Target, a bacterial DUF736 domain-containing protein: MQPNIFKPTDEGYKGRIRLFGIDEIVTLVPAEPSDADKAPDFRVLLDDEHGPRVGAAWKDVGERAGDYVSLEIESPLFAGQTLRAHLFRTDDEGSAFRLSVSRHRVREDRT

Starting design, a 72-residue minibinder: NPPSPEALAKMMGYHLTMADMLLEAVEKGIVDFKTLVRLFKIVQEAEEAGRLEAWERAYEEFKRVIEEAKKQ

Backbone model:
């Protein structure tokens, strides 16, 4: 499995996160339906659809970049901080998505 | 020779900064799909090289590509 590449599955995505000493396979599956505002579209699971939940993901769209996925992962490897990342398309058909990790910033109104 | 801890920290910093710039460019509608692919290739080549100097050059090229996209 290519590092930092995610591929669509029947109902979600699967890929390998390899960066900063982390090397993990994760699977995105549909979240339970919800009427809540900003409810996630996917659950992020470790390894496969039977793995423990490690985060959530949302469908998104860039004006010129097309469809992408925003995801958040709770990881002890980041001192309990939430890892923020995005899956961006690497082709016109949407057959593969590349992971791009953003830094999670300490907010000015932190508790 | 493997990179020093200080060099590794700098390379991680370049990688994260470029990823933040990429996201901002997507959100602001600055880059199209073709430009996005170019930016990913710059990052990938720096990752494969694994040296601080390669990340420094990649960062400069990354900035140039984004500046070119803004002029369009």
């Amino acid at each position: 499995m290519q590092p930092n590449i995610f591929k669509p599955t029947d109902e979600g995505y699967k890929g390998r996160i390899r960066l900063f000493g982390i090397d993990e396979i994760v699977t995105l599956v549909p979240a339970e339906p919800s009427d809540a505002d900003k409810a996630p579209d996917f659950r992020v699971l470790l390894d496969d659809e039977h793995g423990p939940r490690v985060g959530a993901a949302w469908k998104d769209v860039g004006e010129r970049a097309g469809d992408y996925v925003s995801l958040e992962i709770e990881s002890p490897l980041f001192a309990g901080q939430t890892l923020r990342a995005h899956l961006f398309r690497t082709d016109d058909e949407g057959s593969a998505f590349r992971l791009s990790v953003s830094r999670h910033r300490v907010r000015e109104d932190r508790t | 020779n493997p990179p020093s801890p200080e060099a590794l920290a700098k390379m991680m910093g370049y990688h994260l900064t470029m990823a933040d710039m990429l996201l901002e460019a997507v959100e602001k509608g600055i880059v199209d799909f073709k430009t996005l692919v170019r930016l990913f290739k710059i990052v990938q080549e720096a990752e494969e090289a694994g040296r601080l100097e390669a990340w420094e050059r990649a960062y400069e090229e990354f900035k140039r590509v984004i500046e070119e996209a803004k002029k369009q």

The site combined target strands carrying Y68, H86, F88 and R98 with loops carrying F20, R64, T90 to D92 and R103. Binder helix 1 ran from target F20 and R103 to Y68, the following loop met target R64, and helix 2 covered target F88, R98 and T90 to D92. All structures and effects here came from a predictive model, without experimental confirmation.

Each trial modified the reference, the best design up to that point, and was compared with it.

## Trial 1: positions 27 and 47

E27->F with E47->D made the starting design less likely to bind, by the model. Binder E27 had only grazed target Y68, whereas E47, on helix 2, had formed a salt bridge with target R98. Aspartate keeps that charge on a shorter arm, but the variant could not be placed reliably, leaving the cause open.

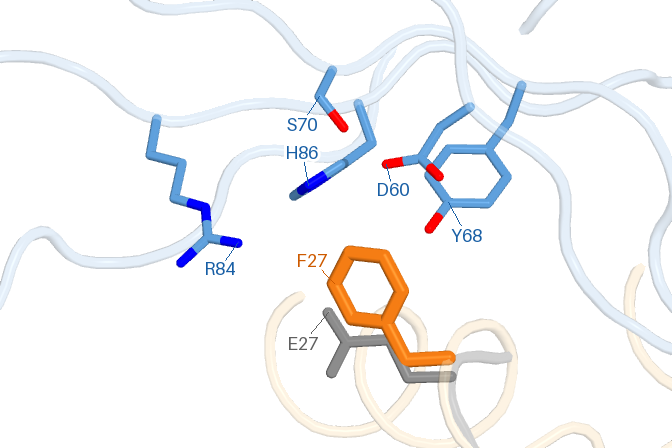
E27->F overlaid on the reference pose, with the old side chain gray, the new one orange and target residues including Y68, R84 and H86 blue. Each close-up shows one of several predicted models, with close polar atoms joined by dashes; some don't hold up in repeat predictions, and the text doesn't count them.

## Trial 2: positions 29 and 47

With G29->E and E47->Y, the modelled interface deteriorated. Binder G29, in the loop, had lain at the edge of target E63 and R64. No dependable pose emerged, although losing either glycine's flexibility or the charge facing target R98 could have mattered.

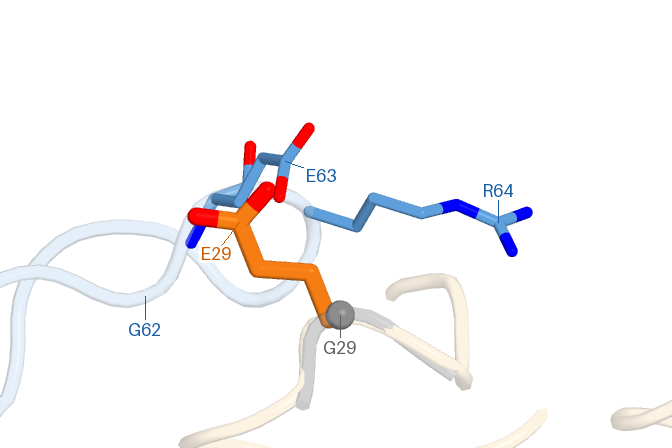
G29->E overlaid on the reference pose, near target G62, E63 and R64.

## Trial 3: positions 17 and 31

T17->Q and V31->Q lowered the predicted likelihood of binding. Binder T17 had hydrogen-bonded to target R103, and V31 had brushed target R64 and A65. Both substitutions exchanged a compact, branched side chain for a longer one, but where the glutamines settled was uncertain.

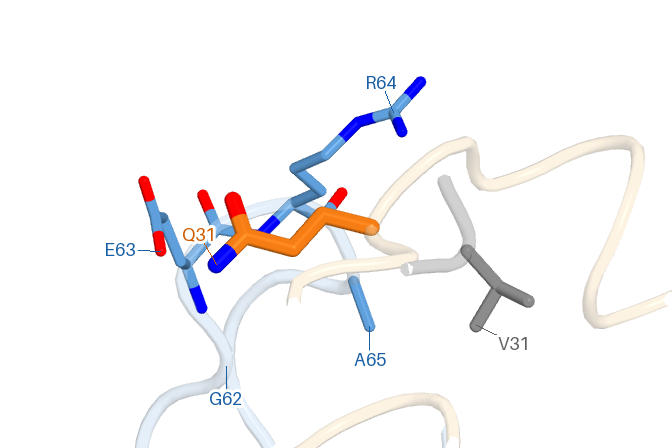
V31->Q superimposed on the reference pose, beside target G62 to A65.

## Trial 4: positions 20 and 33

The pair D20->H and F33->Y caused the modelled interface to deteriorate. Binder D20 had held target R103 through a salt bridge and a hydrogen bond to its backbone, while F33 had rested against target T90 to D92. Histidine cannot supply the negative charge, a plausible cost, though the new contacts were unresolved.

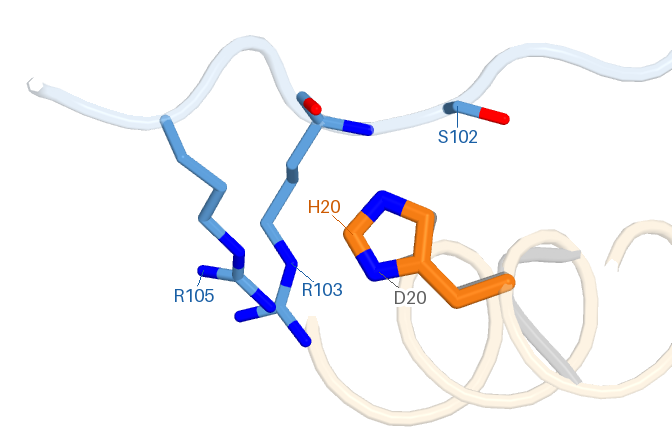
D20->H overlaid on the reference pose, with target S102, R103 and R105.

## Trial 5: position 33

F33->Q alone made the design more likely to bind, by the model. The phenylalanine on helix 2 had leaned on a polar, acidic target loop, T90 to D92. Glutamine stayed against target D91 and hydrogen-bonded to its backbone, suggesting that this loop rewards a well-placed polar partner. The variant became the reference.

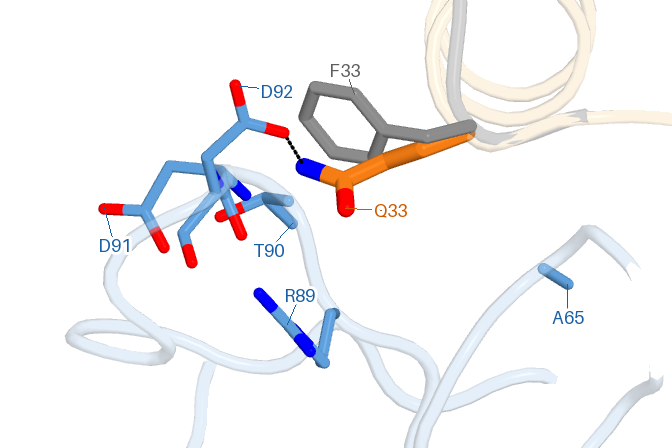
F33->Q beside target R89, T90, D91 and D92.

## Trial 6: positions 19 and 47

A19->S with E47->Q left the modelled interface about as good as before. Binder A19 had touched target S102, and serine instead hydrogen-bonded to the backbone of target V101. Binder Q47 lost the salt bridge to target R98 and found no stable partner. The effects may have cancelled, or both may have been small. Neither substitution was kept.

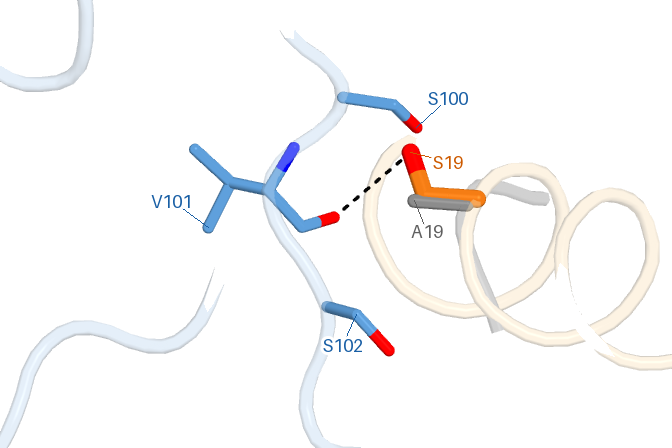
A19->S beside target S100, V101 and S102.

## Trial 7: positions 33 and 47

After Q33->M and E47->N, the design was far less likely to bind, by the model. Methionine cannot donate glutamine's hydrogen bond to target D91, and asparagine cannot form a salt bridge with target R98. Helix 2 may thus have lost two polar anchors, though there was no reliable pose to confirm it.

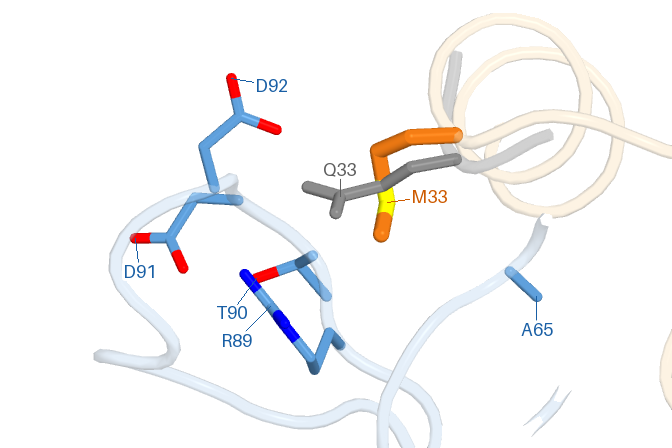
Q33->M overlaid on the reference pose, near target R89 to D92.

## Trial 8: positions 20 and 33

D20->A and Q33->N made the modelled interface deteriorate sharply. In this reference, binder D20 had hydrogen-bonded to target S102, which an alanine side chain cannot do. Asparagine keeps glutamine's amide but may have been too short to reach the backbone of target D91. The variant's placement remained uncertain.

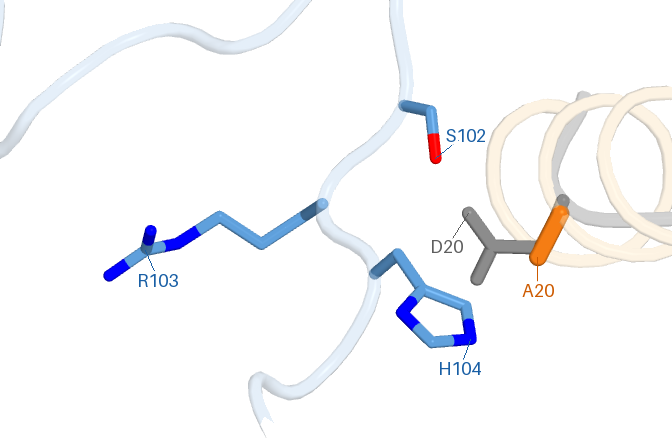
D20->A superimposed on the reference pose, with target S102, R103 and H104.

## Trial 9: positions 27 and 36

Combining E27->R with L36->A made binding less likely, by the model. Binder E27 had only skirted target Y68 and R84, while L36 had pressed against target F88. Arginine might be repelled by target R84, and alanine might leave a hydrophobic gap, but the predicted complex was too uncertain to tell.

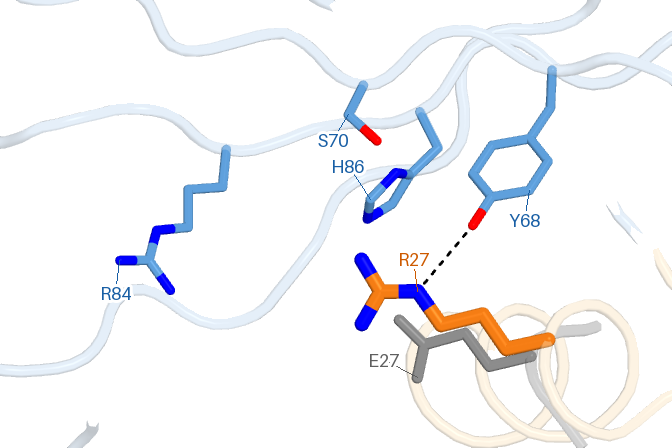
E27->R near target Y68, S70, R84 and H86.

## Trial 10: positions 16 and 33

With L16->F and Q33->H, the modelled interface improved greatly. On helix 1, L16 had contacted target F20 and R103, and the larger phenylalanine added target L19, V101 and S102. Binder H33 lay along target T90 to D92, exchanging glutamine's hydrogen bond to the D91 backbone for one to D92. Binder F40 also gained contact with target S100.

Broader packing and a ring capable of hydrogen bonding may both have helped, but their shares could not be separated. Both substitutions were carried forward.

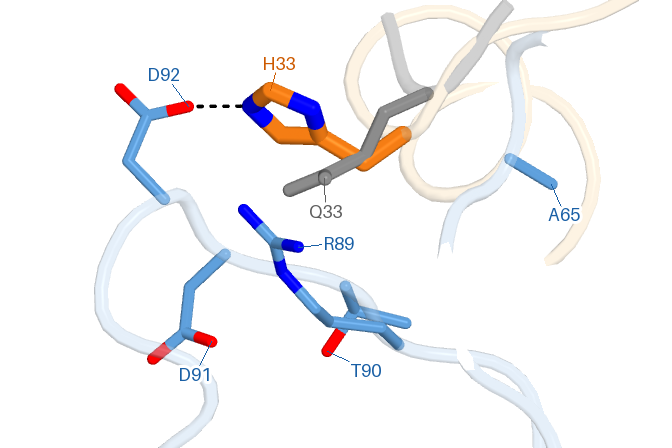
Q33->H beside target T90, D91 and D92.

## Trial 11: positions 29 and 33

G29->D plus H33->F left the design less likely to bind, by the model. Binder D29 met target E63 and R64 more fully than glycine had, but binder V31 lost its backbone hydrogen bond with target A65. Binder F33 still touched target D91 and D92, without histidine's hydrogen bond. Either missing bond could have contributed.

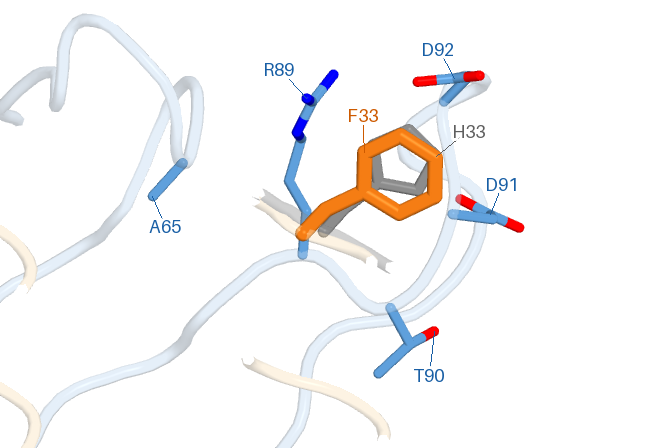
H33->F near target A65 and R89 to D92.

## Trial 12: positions 32 and 69

D32->E and A69->Y brought a large deterioration in the modelled interface. Both binder positions had faced target R64, with D32 forming a salt bridge from the loop and A69 just reaching it from helix 3. Larger side chains may have crowded the arginine, although no trustworthy pose showed this.

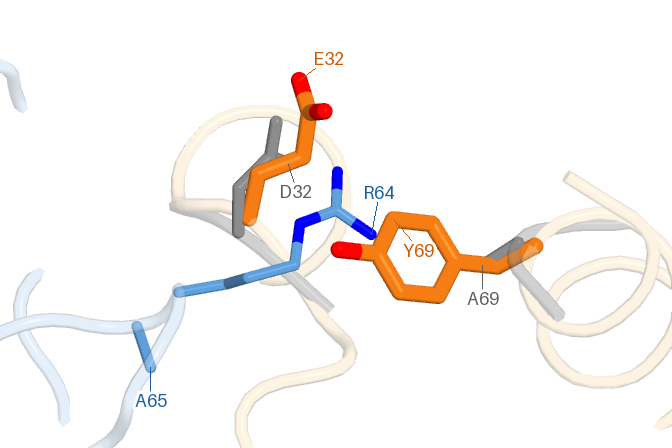
D32->E and A69->Y overlaid on the reference pose, beside target R64 and A65.

## Trial 13: position 40

By itself, F40->K made the design far less likely to bind, by the model. Binder F40 had nestled against target F88, T90, R98 and S100. The variant had no clear placement, but lysine probably sacrificed hydrophobic packing while bringing a positive charge near target R98.

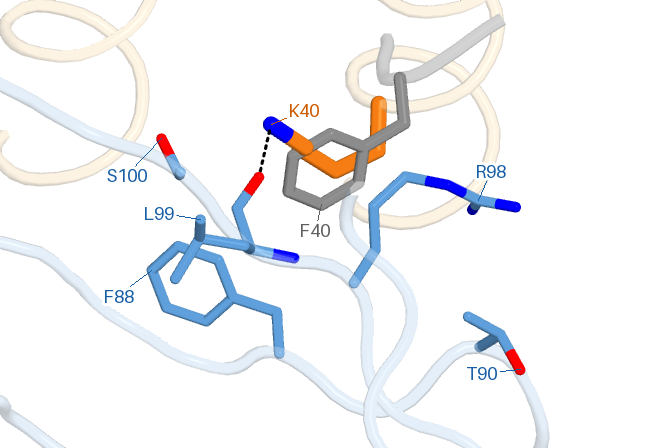
F40->K among target F88, T90, R98 and S100.

## Trial 14: positions 12 and 36

With M12->Q and L36->M, the modelled interface deteriorated. Binder Q12 kept methionine's contact with target F20, and M36 kept target F88 while adding A65. Elsewhere, binder F16 lost target L19 and binder F40 lost target S100. A polar amide may suit the target's phenyl ring poorly, or the helices may have shifted.

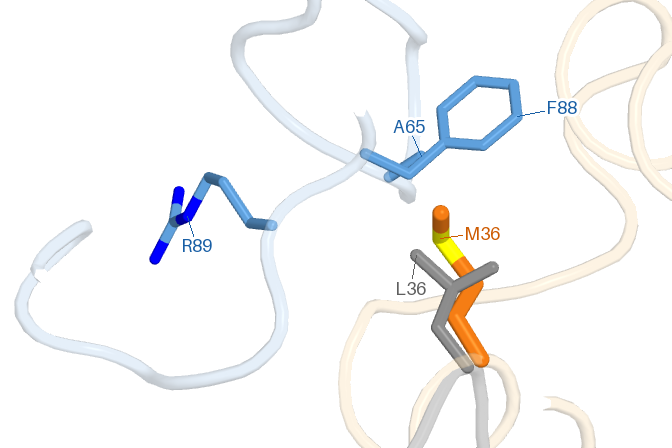
L36->M beside target A65, F88 and R89.

## Trial 15: position 33

H33->F, this time alone, reduced the predicted likelihood of binding. Phenylalanine spread across target A65, G66, R89, D91 and D92 but could not hydrogen-bond to D92. Binder F16 and F40 also slipped from target L19 and S100, respectively. As in trial 5, a hydrogen bond seemed to count for more here than nonpolar contact.

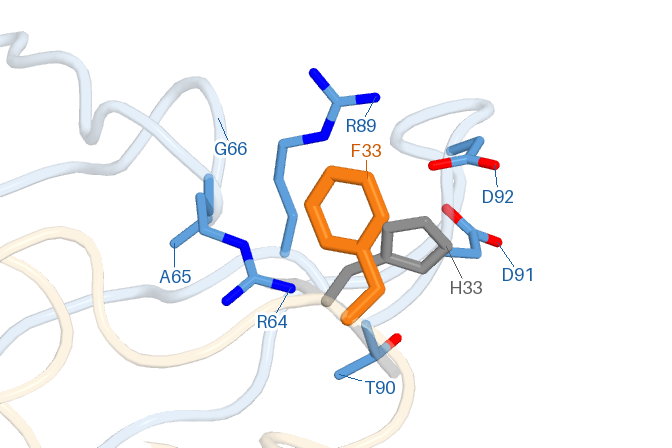
H33->F with target A65, G66 and R89 to D92.

## Trial 16: position 23

L23->K made the modelled interface deteriorate severely. Leucine, on helix 1, had rested on target H86. Lysine touched target Y68 and F88 as well, while binder F16 lost target L19. The likely cost was partly burying a charge among aromatic rings, which wider contact did not repay.

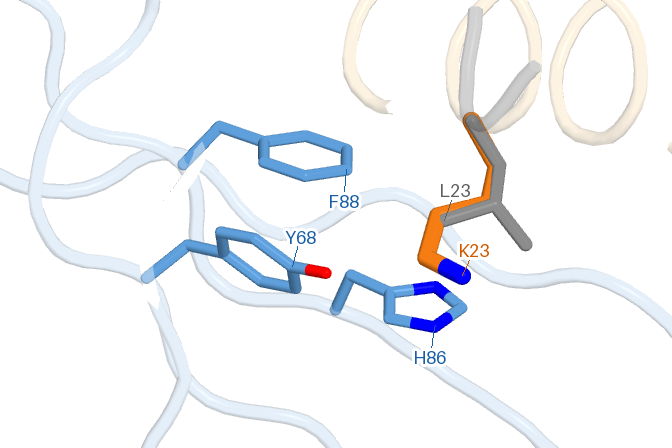
L23->K among target Y68, H86 and F88.

## Trial 17: positions 15 and 40

H15->Y together with F40->L made the design more likely to bind, by the model. Binder H15 had contacted target F20, whereas tyrosine also reached target L19 and V101 and hydrogen-bonded to the V101 backbone. Binder L40 kept target F88 and R98 but gave up T90 and S100.

Elsewhere, binder D20 regained its salt bridge and hydrogen bond with target R103, H33 bonded to the backbone of target R89, and F16 lost target S102. Tyrosine's ring and hydroxyl appear suited to a hydrophobic patch bordered by exposed backbone, but neither substitution was tested alone. Both entered the reference.

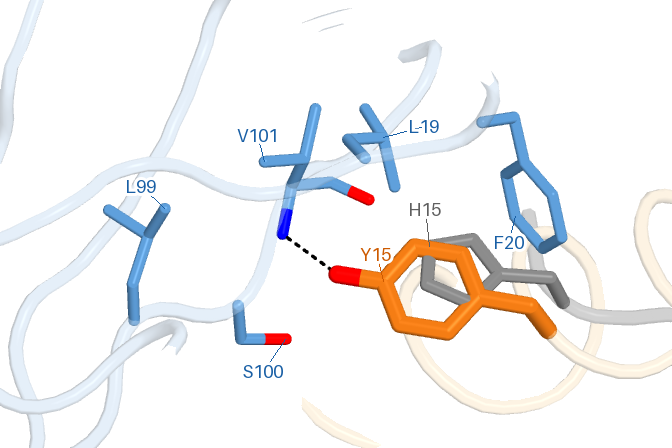
H15->Y beside target L19, F20 and V101.

## Trial 18: positions 36 and 47

L36->S and E47->D caused the modelled interface to deteriorate. Binder S36 lost leucine's packing against target F88, and D47 only grazed target N4 and R98, without the salt bridge. Binder G29 gained a hydrogen bond to target R64, while H33 touched target A65 and switched its backbone partner from R89 to D91. These adjustments apparently did not offset the shorter side chains.

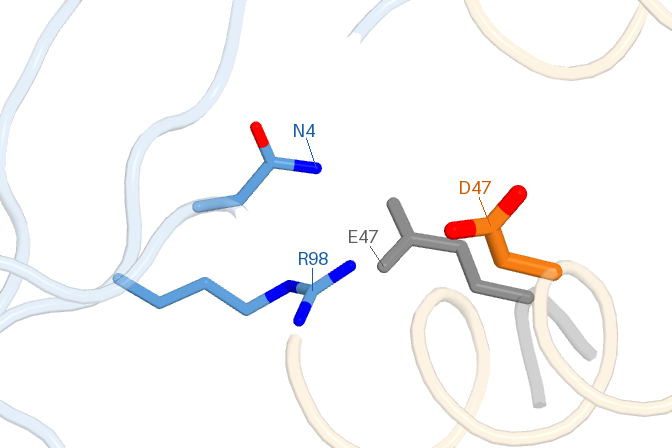
E47->D near target N4 and R98.

## Trial 19: positions 19 and 47

With A19->Y and E47->D, binding became far less likely, by the model. Binder A19 had lightly touched target S100 to S102, and tyrosine lay against S100 and hydrogen-bonded to target R98. Binder D47 retained the salt bridge to R98, and D20 gained a hydrogen bond to target S102. These contacts do not explain the decline.

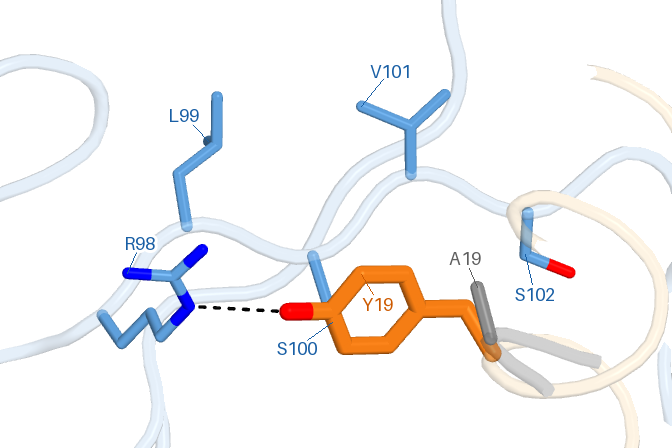
A19->Y beside target R98 to S102.

## What the predictions favor

The best design overall was that of trial 17: NPPSPEALAKMMGYYFTMADMLLEAVEKGIVDHKTLVRLLKIVQEAEEAGRLEAWERAYEEFKRVIEEAKKQ

It differed from the start by H15->Y, L16->F, F33->H and F40->L, and was far more likely to bind, by the model, with a confidently predicted interface.

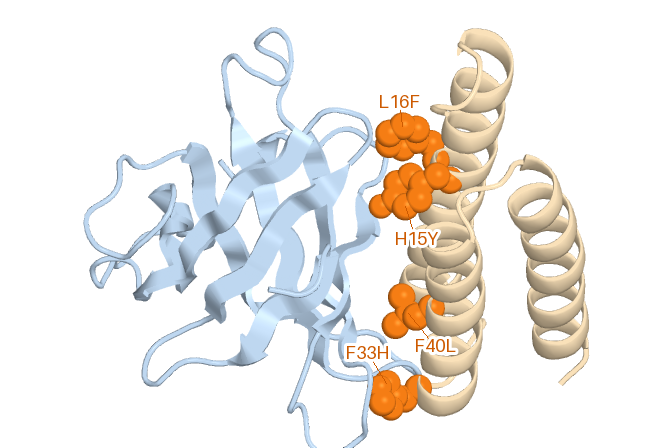
The final complex, with the target pale blue, the binder pale orange and side chains differing from the start as orange spheres.

The predictions favor covering two hydrophobic patches. Around target L19, F20 and V101, the best design used aromatic Y15 and F16, each introduced as part of a pair, supported by L8 and M12. Around target Y68, H86 and F88, it used nonpolar L22, L23, V26, L36 and L40.

At the margins, the predictions favor polar side chains of suitable reach. Histidine and glutamine each beat phenylalanine at binder position 33, probably by hydrogen-bonding to the target's acidic loop. Binder D20, D32 and E47 paired with target R103, R64 and R98, respectively, although one variant lost the last pairing without net cost. The backbone of binder I30 and V31 held target R64 and A65.

The clearest things to avoid are lysine at binder position 23 or 40 and phenylalanine at 33. Paired substitutions also argue, less directly, against shrinking binder L36, replacing D20 or D32, or placing a bulky ring at position 19.